# Reading an antibody interface on RaiA

The surface this antibody covers is mostly loop: a stretch near the target's amino terminus and a second, charged loop carrying a lysine, a histidine and an aspartate. The target is the ribosome-associated translation inhibitor RaiA from Emticicia, and the binder is an Fv made of heavy and light variable domains. Every structure and outcome here is a model's prediction, plausible but untested by experiment.

Target: MNINIQTPQFTASERLTNFVRDKINQLTAHQSNIIGVKVVLRTGAKHDLSNQWCEIIVTLPAENKFIKKHSLSFEESIVRAIASMERKLKRKQVHFFDTYKI

Starting design: VH: QVQLQQSGAELARPGASVKLSCKASGYTFTDYLLSWVKQRTGQGLEWIGENDIKDGPIYHNEKFRGKATLTADKSSSTAYVQLSSLTSEDSAVYFCARFLTYNDGAYWGQGTLVTVSA VL: DVLMTQTPLSLPVSLGDQASISCRSSQSLQDSRGDTWLEWYLQKPGQSPKLLIYKASNRYSGVPDRFSGSGSGTDFTLKISRVEAEDLGVYYCFQDLQWPLTFGGGTKLEIK

Predicted structure:
């Protein structure tokens, strides 16, 4: 499984980078078909309050899934993005299963 | 009174490193972002990066990623930029600056001349 | 990245002339509150840049009223109503909206 963490506008601390890796491990623990995960941390407008963005791309055999979230902190944005991606991956499994039952 | 006092001129050889300092006074150092700006002789201003002093990230101009390393010492209210693997392209005046916020004014240091002699 | 394009690169004037400098950004400089993070600086020879105009149109403290800024979105103008000798130097526009922060290429205001 390929993991790619990008911070194109800044240098992430070791603590923040490790936090992202831990959350990716959480995300992938229940999903054996994930080929890769890309996380991009970006800032929006400098003077906006909720300007710390997390984008996640999950590569699957047939498609990619994408989520982005923003908040006052990267950590909160990462947590929200991971949670949303977890829900997105579960919904996909359900729809695939339902198709086969018919 | 807000002041940004920069270190003296530097003369360095190609391939070496130099570390420039910017000492802040007249304000709470950790409450503000601090930028570095490059200006080659007779040329324009280039933003290098910005340090969120308190515990925030270092923001980069991608052109300077790997060339310029921004650090700070909170106890001495001093910001630093280290320039690595120097070439003649690095010969310039380097400014530190605290840019305008919603509530507070803009301030610049006096600049530090770096000369890289081949 | 936000590209800042200044024109002209050189602006020769006589003292007492009106001067006008243009700056264009590759994207809007307006934040979510509606504030525009466009600044104008003057750099005189051997000096650090000095802030003249902030948020596109507001004169900074101590700046003479012959300086005025205008514009919104991506198109901005600095005007000097009557150029004095102390106004000579290089003018830069600057965006402080989005990292990486970027300057315009500069406009040299000089005597004919």

Numbering runs sequentially along each chain. Binder residues are marked heavy or light, and all others belong to the target. Each step modifies the reference, the best design so far.

## Heavy Y59P

Heavy Y59, in CDR-H2, rests against F10 and T43. Would you expect proline here to loosen the binder's hold? Yes, the predicted hold is far looser, and no reliable pose emerges. Proline removes the aromatic ring and constrains the backbone, and either could matter.

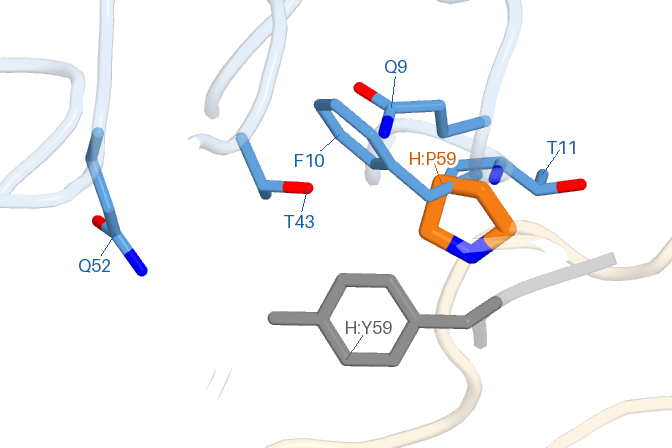
Heavy Y59P laid onto the reference pose near F10 and T43, with the old side chain gray, the new one orange and target residues blue. Dashes in these pictures mark polar contacts in a single prediction; the text follows the consensus of the predictions, so the two can differ.

## Light L97A

Light L97, in CDR-L3, touches A45 and forms a backbone-to-backbone hydrogen bond with K46. If the alanine variant were built, would it beat the reference? Probably not; they would be about even. The A45 contact goes, as does a backbone bond from light W99 to Q9, but the K46 bond survives, suggesting that the main chain matters most here. We keep leucine for now.

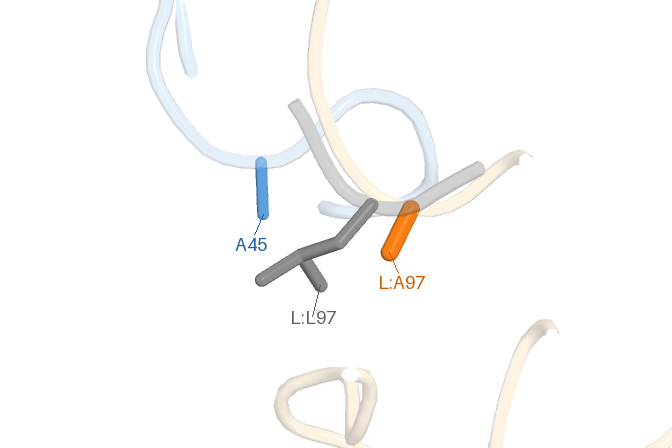
Light L97A beside A45.

## Light D31Y

Light D31, in CDR-L1, sits near the like-charged D48. Does tyrosine strengthen, weaken or preserve predicted binding? It weakens it greatly, by this estimate, leaving no dependable pose. Removing a repulsion ought to help, so the contacts do not explain this.

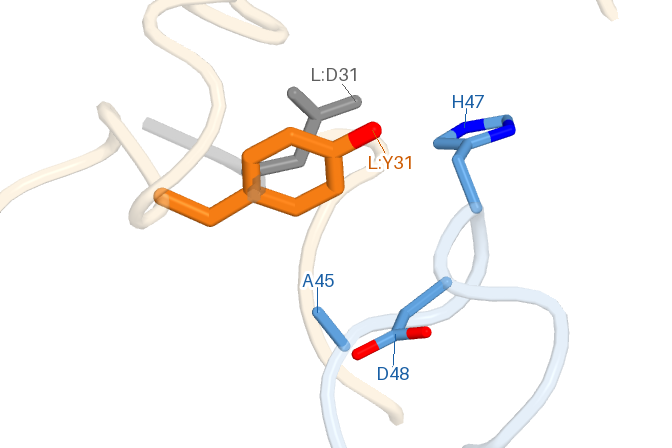
Light D31Y with A45, H47 and D48.

## Light L101Y

Light L101, in CDR-L3, only grazes K46. Would you expect tyrosine to loosen the grip? Yes, drastically in the prediction, which cannot settle on a pose. A ring may crowd the space where K46 forms salt bridges with heavy E50 and light D96.

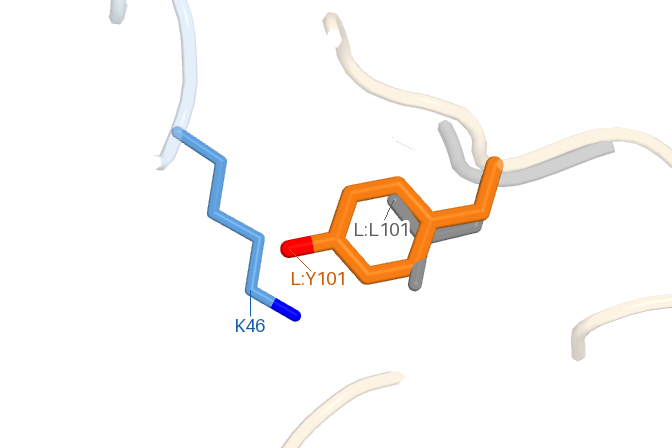
Light L101Y laid onto the reference pose beside K46.

## Light W99E

Light W99, in CDR-L3, lies against T43 and K46, and its backbone bonds to Q9. Would a glutamate variant outdo the reference? Probably not; it is predicted to fall far short, with no trustworthy pose. An acid near lysine sounds attractive, but it presumably cannot replace the broad aromatic surface.

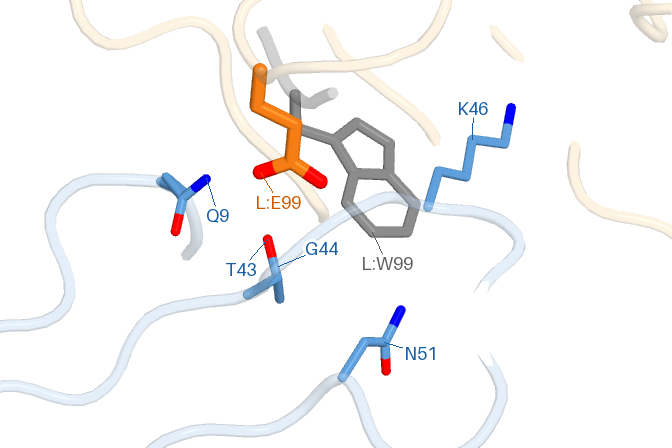
Light W99E laid onto the reference pose near Q9, T43 and K46.

## Light L101M

We return to light L101 and its glancing contact with K46. What is your estimate for methionine: stronger, weaker or unchanged? Weaker, by this calculation. Methionine presses against K46, while light W99 loses its bond to Q9. As with tyrosine, a longer reach may disturb this pocket.

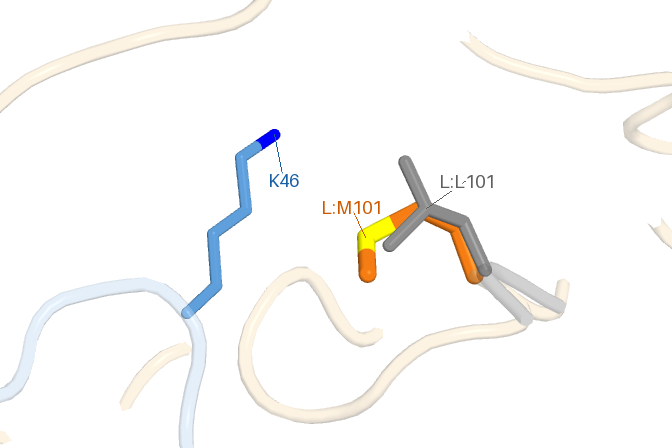
Light L101M beside K46.

## Light S32Y

Light S32, in CDR-L1, hydrogen-bonds to D48 through both backbone and side chain. Would you expect tyrosine to slacken the hold? Yes, the modelled hold loosens. The backbone bond remains and the ring leans on D48, apparently a poor exchange for serine's hydroxyl bond to the carboxylate.

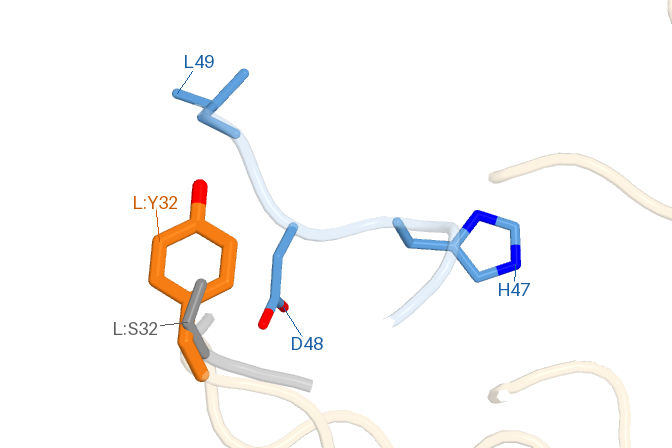
Light S32Y with H47, D48 and L49.

## Heavy Y59R

Consider heavy Y59 again, against F10 and T43. Would a variant with arginine there be predicted to bind better than the reference? Probably not; it is predicted to be far worse, and the model cannot place it with confidence. Arginine and proline both fail, which points to the missing ring as the shared cause.

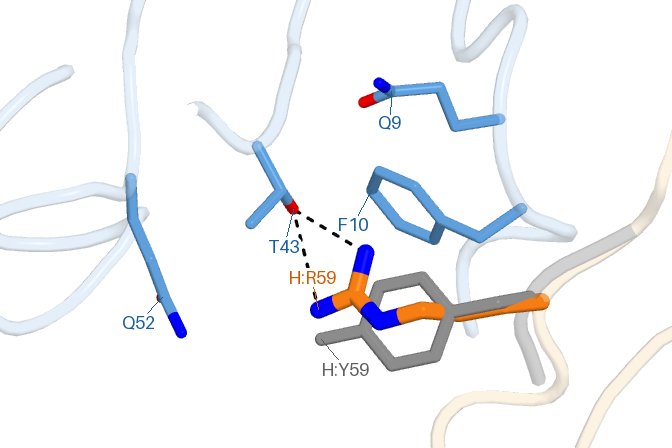
Heavy Y59R with Q9, F10 and T43.

## Light W37Q

Light W37, in CDR-L1, packs against H47. Will glutamine strengthen, weaken or preserve modelled binding? It weakens it severely, by this estimate, and no credible pose remains. The histidine ring probably needs a broad, flat partner, which a flexible amide cannot supply.

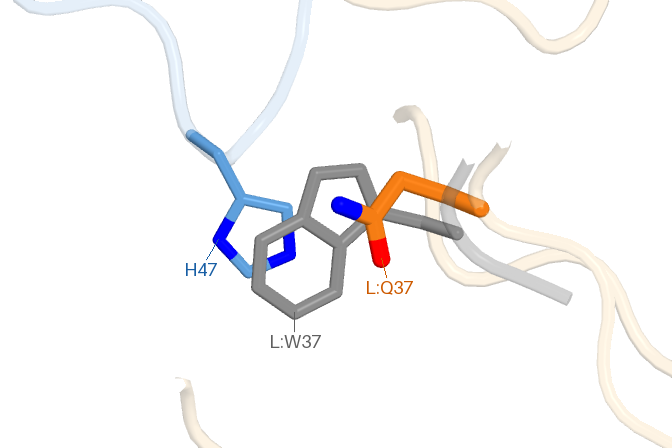
Light W37Q beside H47.

## Light S32D

Light S32 offers D48 its backbone and its hydroxyl. Would you expect aspartate to loosen the hold? Yes, the computed hold is looser. The backbone bond persists, but the side-chain bond gives way to contact between like charges, which likely repel. Light W99 also loses its bond to Q9.

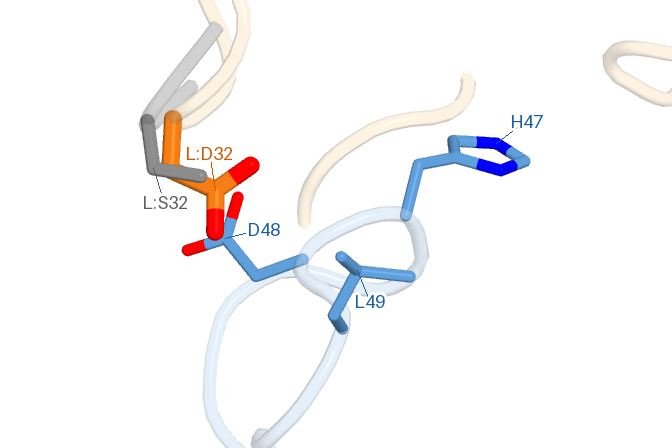
Light S32D with H47, D48 and L49.

## Light D31M

Light D31 still faces the negative charge of D48. Would a methionine variant beat the reference? Probably not; it is predicted to trail badly, with no reliable pose. Both larger, neutral replacements fail, so aspartate may help shape CDR-L1, though its target contacts cannot tell us.

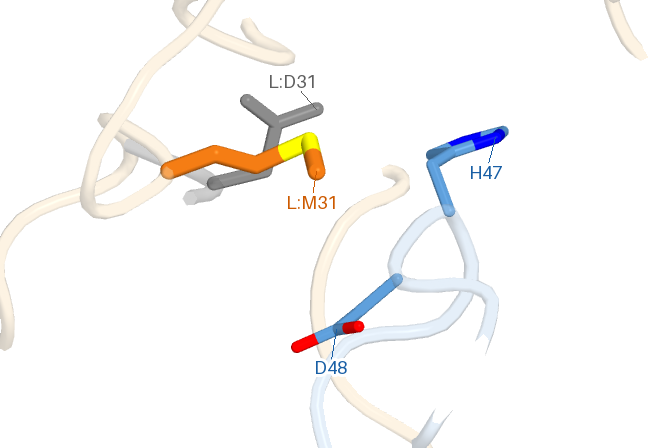
Light D31M with H47 and D48.

## Heavy I58Y, light L97A and light W99Y

Heavy I58, in CDR-H2, pairs its backbone with that of T11. Light L97 contacts A45 and K46, and light W99 contacts Q9, T43 and K46. Do these substitutions together strengthen, weaken or preserve predicted binding? They strengthen it, by this estimate, and all are carried into the new reference.

Heavy Y58 lacks the T11 bond and just brushes F10. Light A97 keeps its backbone bond to K46, while light Y99 keeps the Q9 bond and lies against Q9 and K46. Nearby, heavy Y59 gains contact with Q9 and heavy R65 bonds to the F10 backbone, while heavy P57 leaves F10 and heavy H60 stops packing on T11. Light L97A is about neutral alone, but this step cannot assign the credit.

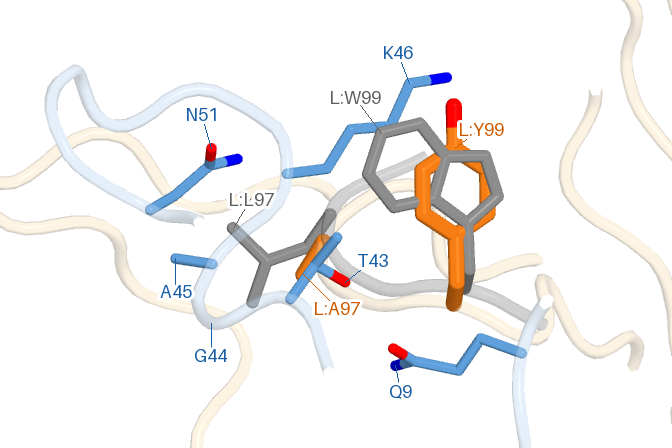
Light W99Y and light L97A with Q9, T43, A45 and K46.

## Heavy Y59V, light R33L and light Y99F

Heavy Y59 now touches Q9, F10 and T43. Light R33, in CDR-L1, has no lasting target contact, and light Y99 meets Q9 and K46. Would you expect this combination to loosen the hold? Yes, greatly in the prediction, and no dependable pose is found. Losing the heavy Y59 ring is a suspect, given the earlier steps, but it is not isolated here.

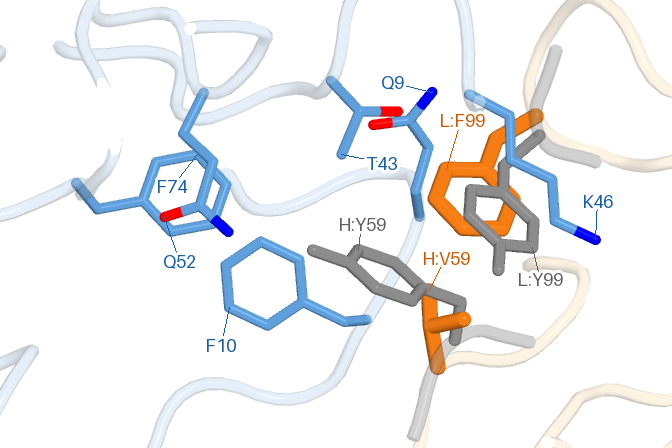
Heavy Y59V and light Y99F laid onto the reference pose near Q9, F10, T43 and K46.

## Light Y99F

Light Y99 rests on Q9 and K46, with a backbone bond to Q9. Would phenylalanine alone beat the reference? Probably not; it is predicted to fall short, though less drastically than the combination. The packing remains but the Q9 bond goes. Since that bond uses the backbone, tyrosine's hydroxyl may help indirectly, by positioning the residue.

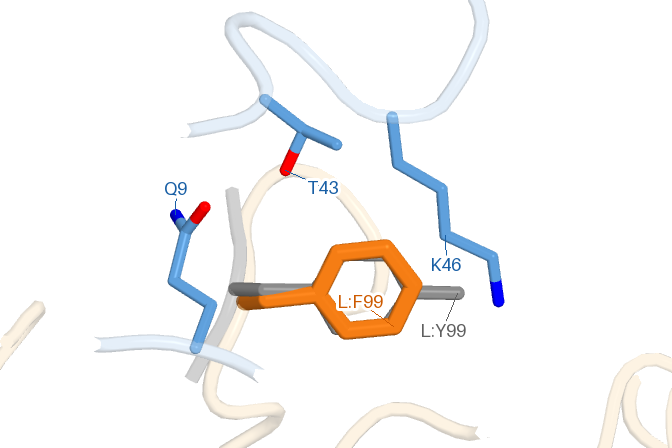
Light Y99F with Q9, T43 and K46.

## Heavy P57N

Heavy P57, in CDR-H2, has no consistent target contact in this reference. Does asparagine strengthen, weaken or preserve computed binding? It strengthens it, by this estimate, and joins the reference.

Heavy N57 lies against F10 and hydrogen-bonds to both the backbone and side chain of S13. Heavy Y58 now packs on T11 and pairs with its backbone, and heavy Y59 bonds to T43. Bonds from heavy R65 to F10 and T11, and from light Y99 to Q9, are lost. An amide can donate hydrogen bonds that proline cannot, and a freer backbone may let CDR-H2 settle closer.

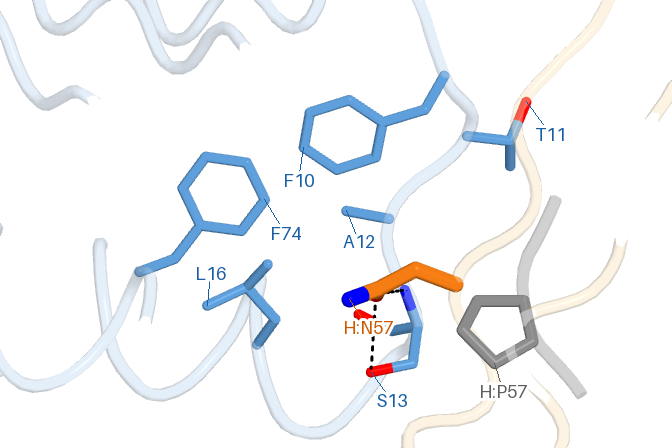
Heavy P57N with F10, T11 and S13.

## Heavy Y58I

Heavy Y58 packs on T11 and shares a backbone bond with it. Would you expect restoring isoleucine to loosen the hold? No, the predicted hold tightens, and this becomes the reference.

The backbone bond stays. Heavy H60 regains its packing on T11, heavy R65 bonds to T11, and heavy Y102 meets H47, although heavy N57 loses its bond to the S13 side chain. Branched isoleucine may suit the extended backbone and leave its neighbours more room.

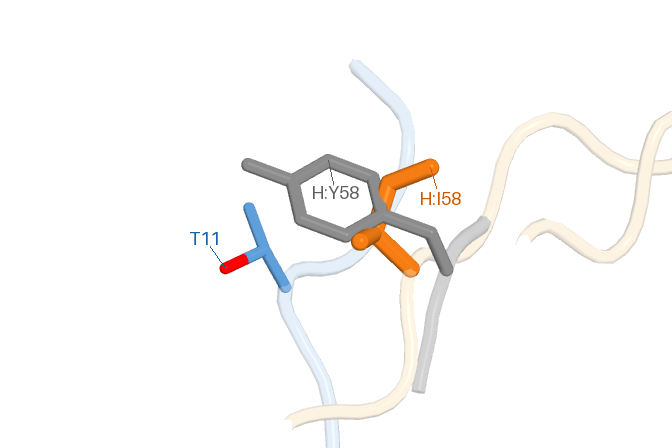
Heavy Y58I beside T11.

## Light S32R

Light S32 retains its backbone and hydroxyl bonds to D48. Would an arginine variant be predicted to bind better than the reference? Probably not; they are modelled as about level, so serine stays. Arginine keeps the backbone bond and forms a salt bridge with D48, while light R33 loses a bond it now makes to the H47 backbone. The charge pairing seems only to repay what is given up.

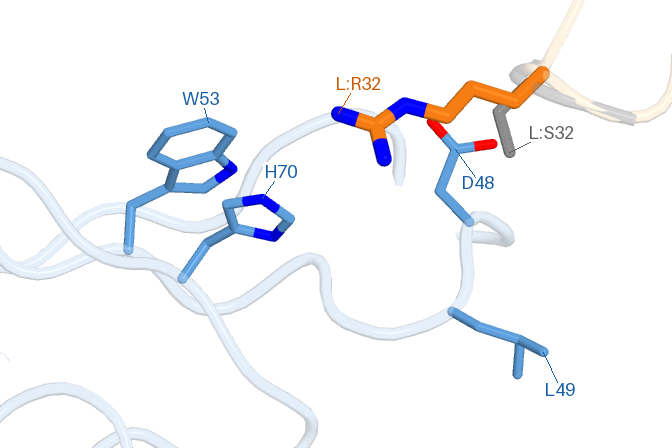
Light S32R with D48 and L49.

## What this target wants

The best design carries heavy P57N, light L97A and light W99Y. It has a confidently modelled interface and is predicted to bind far better than the start.

Final design: VH: QVQLQQSGAELARPGASVKLSCKASGYTFTDYLLSWVKQRTGQGLEWIGENDIKDGNIYHNEKFRGKATLTADKSSSTAYVQLSSLTSEDSAVYFCARFLTYNDGAYWGQGTLVTVSA VL: DVLMTQTPLSLPVSLGDQASISCRSSQSLQDSRGDTWLEWYLQKPGQSPKLLIYKASNRYSGVPDRFSGSGSGTDFTLKISRVEAEDLGVYYCFQDAQYPLTFGGGTKLEIK

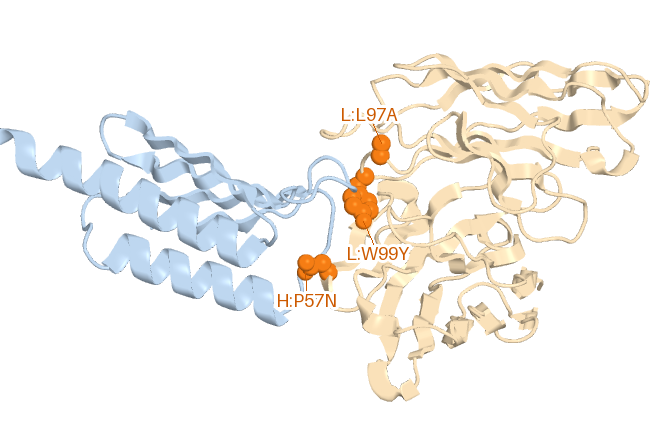
The final complex, with the target pale blue, the binder pale orange and side chains that differ from the start as orange spheres.

Along Q9 to S13, the predictions favor backbone pairing through heavy I58 and the framework residue heavy H60, an amide at heavy 57 reaching S13, and tyrosine at heavy 59 against F10 and T43.

Around K46, they favor tyrosine at light 99 and leucine at light 101, while alanine suffices at light 97. The salt bridges from heavy E50 and light D96 persist, though neither residue was varied. H47 appears to want the ring of light W37, and D48 a hydrogen-bond donor at light 32, either serine or arginine.

The predictions argue against stripping the rings from heavy 59, light 37 or light 99, lengthening light 101, or putting an acid or tyrosine at light 32. They also discourage swapping light D31 for a large neutral residue, however awkward its charge looks beside D48.